Side-chain swaps in an antibody Fv directed at a RelE/StbE family toxin

The starting design is an antibody Fv that sits across the helices and N-terminal strand of an addiction module toxin of the RelE/StbE family, from Eggerthellaceae. All structures and binding outcomes here are computed predictions, with no experimental measurement behind them.

Target sequence: MYRSINSPAFERDVKKCMKKHWDMGSFKAAISAILHSDEEPIPLKYNDHALSGNLQGKRELHVKGRTSDWLIMYEIVDGVVGFARTGGHDDLF

Starting design: VH: QVQLVESGAEVKKPGSSVKVSCKASGGTFSDLIISWVRQAPGRGLEWMGRFDPKYGRTNYAQNFPGRVTITADKSTSTVYMELRSLTSDDTAVYYCAREDILIDMDVWGQGTMVTVSS VL: AIRMTQSPSTLSASVGDRVTITCRASQTILFNLAWYQQKPGKAPKLLIYDAISLASGVPSRFSGSGSGTEFTLTISSLQPDDFATYYCQQDDHNSDWTFGQGTRLEIK

Folding the sequences together gives this model.
Amino acid sequence: MYRSINSPAFERDVKKCMKKHWDMGSFKAAISAILHSDEEPIPLKYNDHALSGNLQGKRELHVKGRTSDWLIMYEIVDGVVGFARTGGHDDLF
Amino acid sequence: QVQLVESGAEVKKPGSSVKVSCKASGGTFSDLIISWVRQAPGRGLEWMGRFDPKYGRTNYAQNFPGRVTITADKSTSTVYMELRSLTSDDTAVYYCAREDILIDMDVWGQGTMVTVSS
Amino acid sequence: AIRMTQSPSTLSASVGDRVTITCRASQTILFNLAWYQQKPGKAPKLLIYDAISLASGVPSRFSGSGSGTEFTLTISSLQPDDFATYYCQQDDHNSDWTFGQGTRLEIK
């Protein structure tokens, strides 16, 4: 299981998700899938994929899969997961 | 329904070791992450470490450097916690607890009293 | 290690009262917080996980709130069965799990 660090922006984003009463159980499952990705593949339902352009090196995961706009943006550097942002697509881009 | 049954109370001398068992039933052993938590009389709770059978991984609390070993026997669905170099400060009730991936320690053993006295 | 500080250490209240207990973490733990109830001679019982989620079989008068470093447990209308000691616990995956020192809830 990877260790991780949270950006300050990520922490603020999580508070917003909680205030919106978004499903934090699904969020925790998605975080866990990212953190265990050194040992097993991220489930396909999360539609996890690499980002391109000015976000090259970062990845995004869909917390509730293709049916929702809830994203987690992260990167993996030197065996550590860096959580960058989370929330709806329009809030992040 | 998962149940955890611990071994019986123990009286130990300073400098010795204790090995507490936690037998799991009512679930698939390979899915049961087991934590150990202790509580000295009249005191709060202290996490000691965990065993994750899915990844074959143990994690130990930094407060017990080199003193704790957690092992398992899959054939008997039993997890063991061994605490070495006992002192009177180790007198406590020792609990095992099942961690759920999404829910914290939701199933607890009944506790094992370990008394360390000369 | 992440230090968890509960307040108050002891709280006296009457049946029917609304009760709040607070828990502060020495660094951010996002929503990675659980609340437990413990009665004398018994193992702890999980009440709340993920800061706000009610565990199975726990009465709806219990609720959790907060994120980051500050959290609360609320009992909306205290019942006789609720006199116990309450612990918060952080479950951050980067650190050893730690508990608050406990809050003893007594009959006034």

Numbering runs sequentially along each chain. Binder residues are marked heavy or light, and unmarked residues belong to the target.

Light Phe31 lies among Val14, Met18, Met24, Phe27 and Lys28, while light Asp50 and Asp91 form salt bridges with Lys28. Light His93 and Asn94 hydrogen-bond to the strand at Ser4. Heavy Lys54, Tyr55 and Arg57 meet the acidic loop at Glu39 and Glu40, and heavy Leu102 rests against Ala29.

1. The predicted effect of light N94Y on binding, judged against the starting design, is a large reduction. In CDR-L3, the asparagine hydrogen-bonds to Arg3 and to both the backbone and side chain of Ser4. The variant cannot be placed reliably, suggesting that a bulky ring is a poor substitute for a small amide beside this strand.

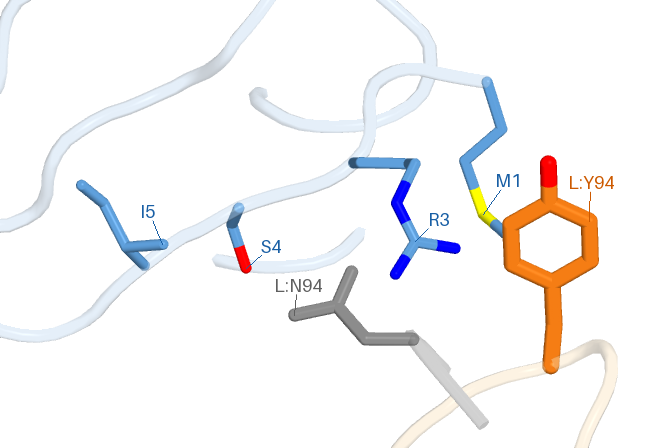
Light N94Y laid onto the earlier pose near Met1, Arg3, Ser4 and Ile5, with the old side chain gray, the new one orange and target residues blue. Each close-up shows one of several predicted models, with close polar atoms joined by dashes; the text counts only contacts that most of the models share.

2. With heavy D104G, the modelled complex seems more tightly bound. Neither residue at this CDR-H3 position makes steady target contact, and light Phe31 loses its contact with Lys28, so the contacts do not explain the gain. Altered loop flexibility or charge may contribute. This design becomes the running best.

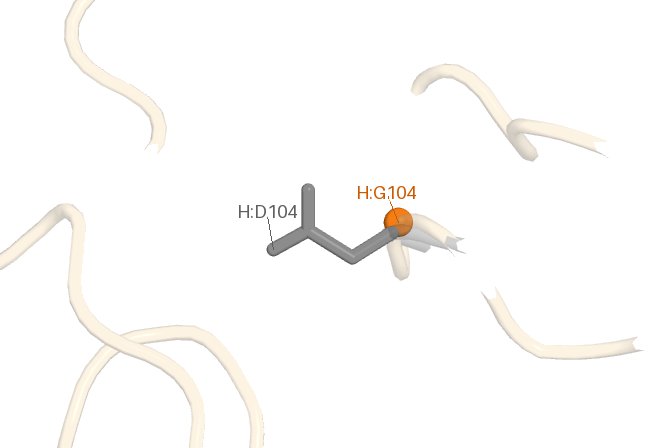
Heavy D104G, with no target residue close enough to draw.

3. The variant with heavy Y55W/L102D and light T28R is predicted to bind far more weakly than the running best. Heavy Tyr55 lies against His36 and Glu39 and hydrogen-bonds to Glu40, heavy Leu102 meets Lys28 and Ala29, and light Thr28 touches Glu11. No dependable pose emerges. A charge beside the nonpolar Ala29 could be costly, but no swap is isolated.

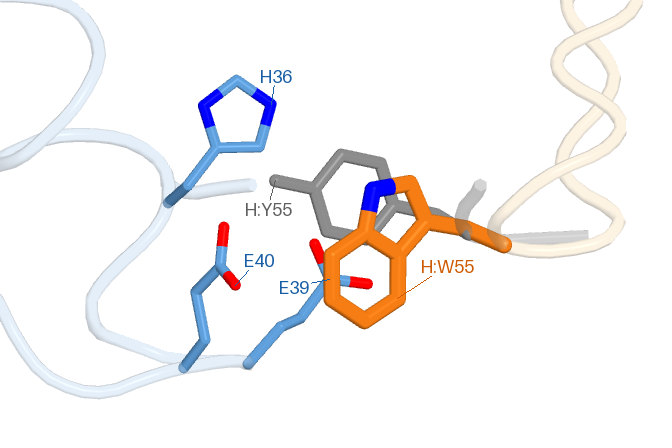
Heavy Y55W laid onto the earlier pose beside His36, Glu39 and Glu40.

4. For heavy I101L, predicted affinity is about the same as in the running best. The CDR-H3 isoleucine only grazes Lys28, and leucine brushes Lys28 and Ser32, while heavy Tyr55 settles against Glu40. Such light contact probably cannot distinguish the isomers, and the swap is not kept.

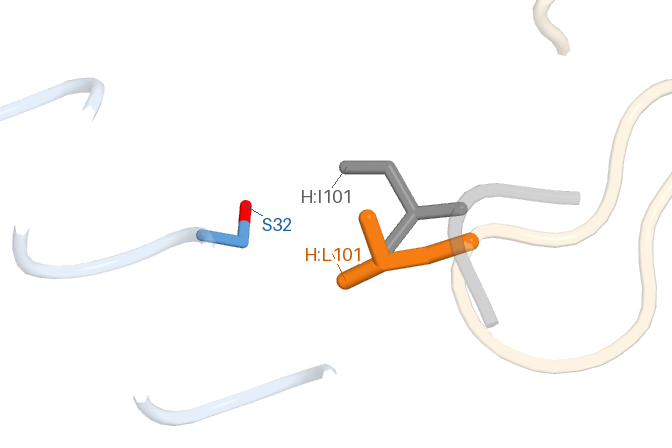
Heavy I101L beside Ser32.

5. The effect of heavy Y55D with light I52V is a large drop in predicted binding. The pose becomes uncertain. The aspartate replaces a hydrogen-bond donor to Glu40 with a negative charge beside the acidic loop, so repulsion is plausible. Light Ile52 only skims Met18, though its swap cannot be excluded as a cause.

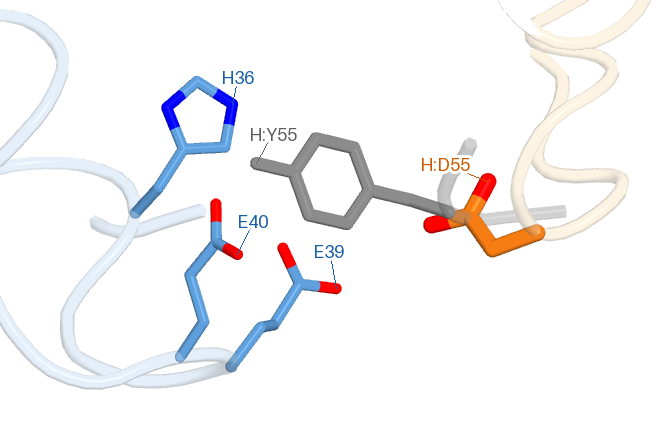
Heavy Y55D laid onto the earlier pose beside His36, Glu39 and Glu40.

6. With light D92T, the modelled complex seems far more loosely bound. The aspartate has no steady target contact, yet the variant has no trustworthy placement. Contacts do not explain this; the residue may help shape CDR-L3, where both its neighbours engage the target.

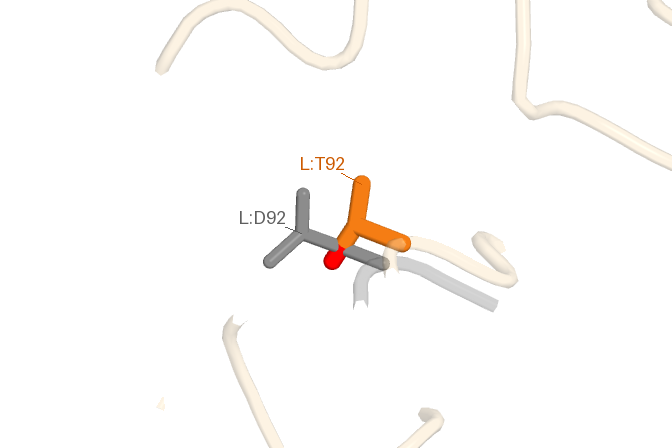
Light D92T, with no target residue within drawing range.

7. The design carrying heavy L102W and light D91M/H93V is expected to bind much more weakly than the running best. The swaps add bulk near Ala29, remove an acid paired with Lys28, and replace the histidine that touches Met1, Ser4 and Leu35. Any of these could account for the unresolved pose.

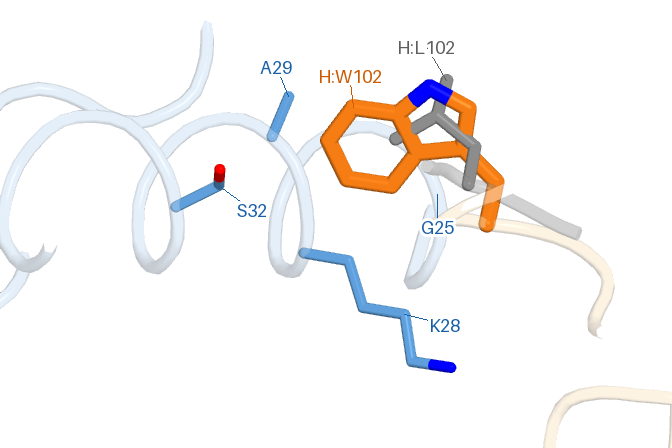
Heavy L102W near Gly25, Lys28, Ala29 and Ser32.

8. For heavy Y55S with light D91T, predicted affinity is diminished versus the running best. Neither new residue holds a steady contact. The tyrosine's contacts with His36, Glu39 and Glu40 disappear, as do the salt bridges from light Asp91 to Lys28 and heavy Lys54 to Glu40. Short neutral side chains seem to lack the reach or charge required, although their shares of the loss are unknown.

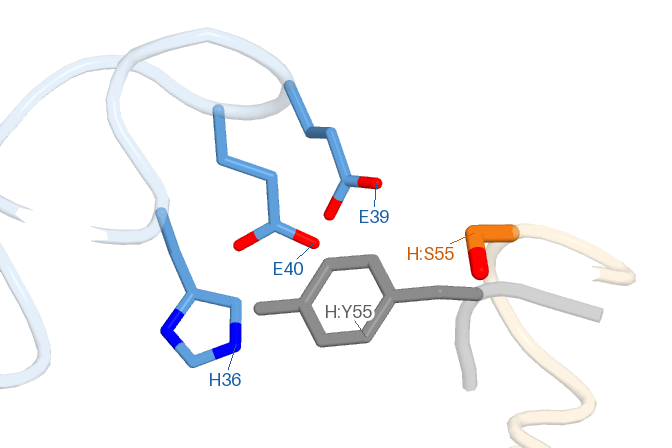
Heavy Y55S near His36, Glu39 and Glu40.

9. The computed effect of light L30I on binding is a steep reduction. The CDR-L1 leucine rests against Glu11, whereas the isoleucine variant finds no convincing pose. Because size and hydrophobicity are unchanged, branching close to the backbone may be what fits poorly.

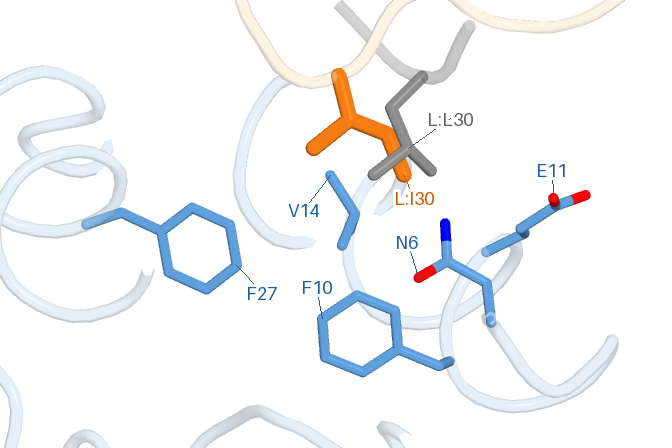
Light L30I among Asn6, Phe10, Glu11, Val14 and Phe27.

10. With heavy Y55R/I101L and light H93F, the modelled complex seems more tightly bound. Heavy Arg55 keeps contact with His36 and forms a salt bridge to Glu40, which heavy Lys54 relinquishes. Heavy Leu101 now rests on Ser32. Light Phe93 gives up the histidine's contacts with Met1 and Ser4, but lies against Lys28, Ile31, Ser32 and Leu35, a largely nonpolar helical surface suited to its ring. Heavy I101L alone was neutral, which points toward the other swaps without separating them. All three enter the running best.

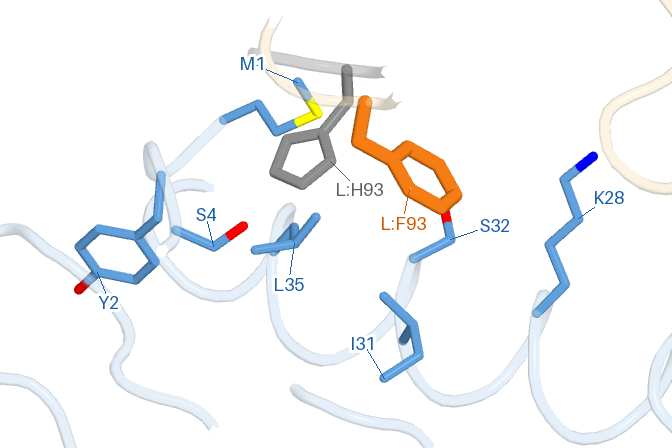
Light H93F among Met1, Tyr2, Ser4, Lys28, Ile31, Ser32 and Leu35.

11. The light I52R variant is predicted to bind about as strongly as the running best. Here the CDR-L2 isoleucine makes no steady contact, while arginine reaches Met18. This peripheral contact apparently adds little, and isoleucine stays.

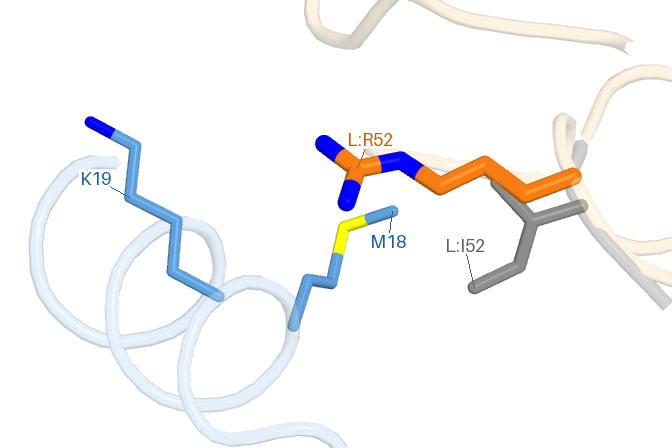
Light I52R near Met18 and Lys19.

12. For heavy R57L/L101I with light N94W, predicted affinity falls far below the running best. The swaps remove the arginine paired with Glu39, the leucine against Ser32 and the amide bonded to Ser4, and the placement becomes unreliable. An aromatic residue at light 94 recalls round 1, but losing the salt bridge may matter too.

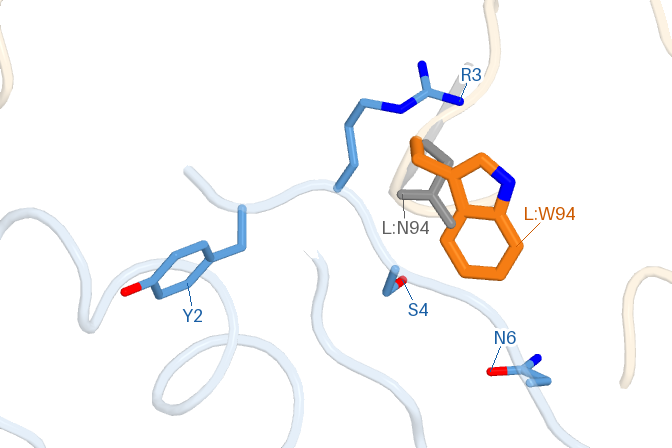
Light N94W beside Tyr2, Arg3, Ser4 and Asn6.

13. The predicted effect of heavy R55K with light F31W is a large reduction in binding. Lysine preserves the Glu40 salt bridge but loses His36. Tryptophan retains the phenylalanine's hydrophobic partners and adds Lys28, while light Phe93 loses Ser32. These modest changes hardly explain so large a drop, although the bigger ring may displace the light chain.

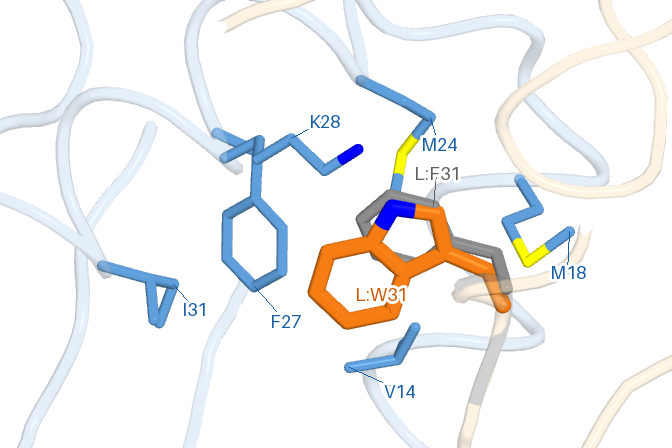
Light F31W among Val14, Met18, Met24, Phe27, Lys28 and Ile31.

14. With heavy R55G/R57M and light F31H, the modelled complex seems much more loosely bound. Both arginines paired with the acidic loop are removed, and a more polar ring replaces the phenylalanine in the hydrophobic patch. No reliable pose remains, and either kind of change could be responsible.

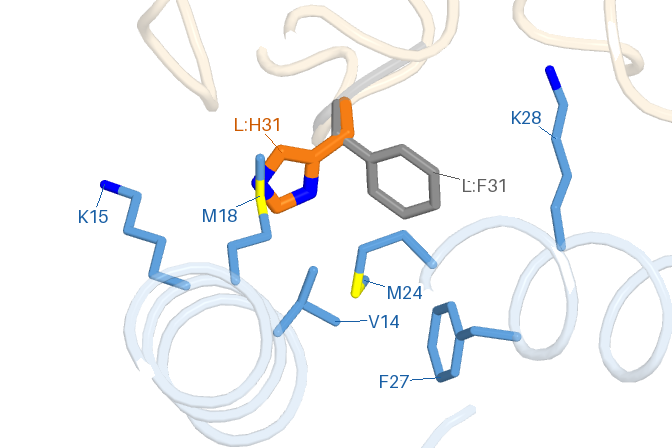
Light F31H laid onto the earlier pose among Val14, Lys15, Met18, Met24, Phe27 and Lys28.

15. The light L30M/A51G/D91L variant is expected to bind more weakly than the running best. Methionine keeps Glu11 and adds Phe10, glycine loses the alanine's faint contact with Met18, and leucine cannot continue the salt bridge to Lys28. Heavy Leu101 and light Phe31 gain contacts with Lys28, but apparently not enough to compensate. As in round 8, the missing acid is a plausible but unisolated cause.

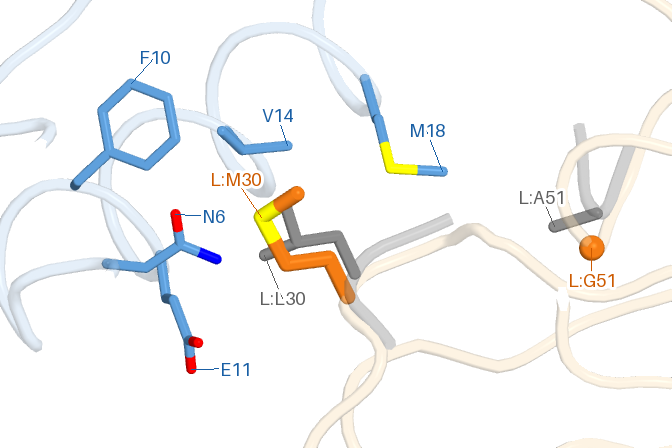
Light L30M/A51G near Asn6, Phe10, Glu11, Val14 and Met18.

16. For heavy L101T, predicted affinity is essentially retained. Threonine loses the contact with Ser32 and only brushes Lys28, while heavy Arg55 gains a hydrogen bond to His36. The position appears tolerant, and leucine remains in the running best.

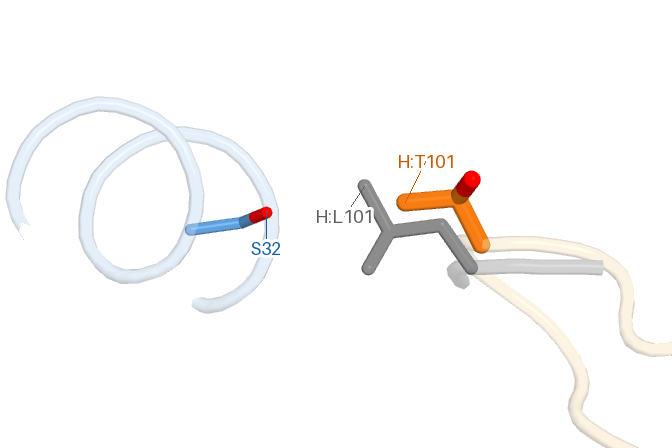
Heavy L101T beside Ser32.

17. The predicted effect of heavy I103T with light N32L is an improvement in binding. Heavy 103 has no steady target contact before or after. Light Asn32 only grazes Lys28, whereas leucine sits firmly against it, plausibly covering the lysine's aliphatic stem. Light Phe31 also gains Lys28, and heavy Leu101 gains Ala29. Neither swap is tested alone, and both are carried forward.

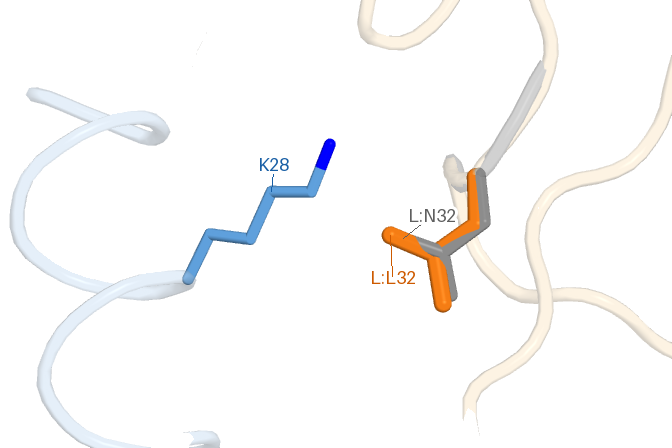
Light N32L beside Lys28.

18. With light L32D/F93Y/W97I, the modelled complex seems far more loosely bound. Aspartate replaces the leucine against Lys28, where two binder acids already gather, and tyrosine adds a hydroxyl to the ring near Ile31 and Leu35. Light Trp97 has no steady target contact but may support CDR-L3. The pose is too uncertain to distinguish these possibilities.

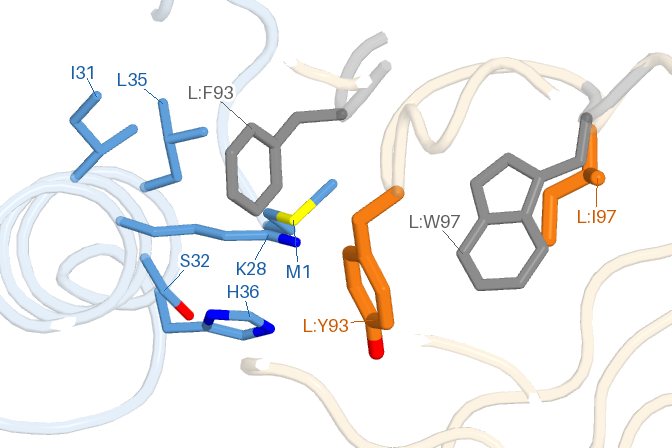
Light F93Y/W97I laid onto the earlier pose near Met1, Lys28, Ile31, Ser32, Leu35 and His36.

The best design overall comes from round 17 and carries heavy Y55R/I101L/I103T/D104G and light N32L/H93F. Its interface is modelled with confidence, and its predicted binding is far stronger than that of the starting design.

Final design: VH: QVQLVESGAEVKKPGSSVKVSCKASGGTFSDLIISWVRQAPGRGLEWMGRFDPKRGRTNYAQNFPGRVTITADKSTSTVYMELRSLTSDDTAVYYCAREDLLTGMDVWGQGTMVTVSS VL: AIRMTQSPSTLSASVGDRVTITCRASQTILFLLAWYQQKPGKAPKLLIYDAISLASGVPSRFSGSGSGTEFTLTISSLQPDDFATYYCQQDDFNSDWTFGQGTRLEIK

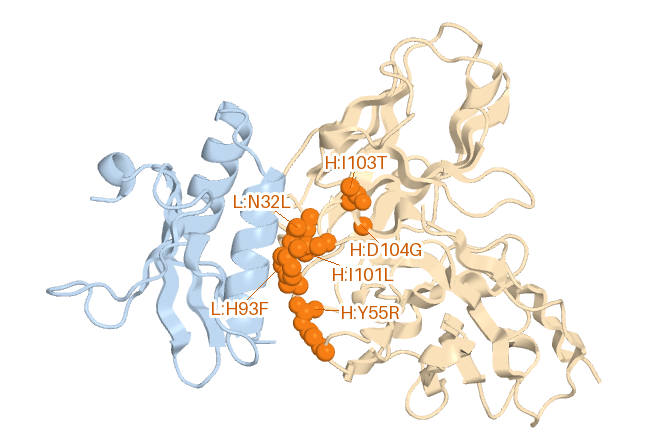
The whole final complex, with the target pale blue, the binder pale orange and side chains that differ from the start as orange spheres.

Against this target, the predictions favor surrounding Lys28 with acids at light 50 and 91 and nonpolar side chains at light 31, 32 and 93. Phenylalanine suits both the Val14, Met18, Met24 and Phe27 patch, from light 31, and the Ile31 and Leu35 surface, from light 93. The favored designs pair heavy Arg55 and Arg57 with Glu40 and Glu39, keep light Asn94 bonded to Ser4, and hold light Leu30 against Glu11. Much of this rests on combined swaps, so individual contributions remain inferred.

The predictions argue most directly against tyrosine at light 94, isoleucine at light 30 and threonine at light 92. More tentatively, they disfavor negative charge near the acidic loop, losing light Asp91, and enlarging or adding polarity to either phenylalanine. Heavy 101 and light 52 allow more latitude, while glycine at heavy 104 is favored despite making no steady contact with the target.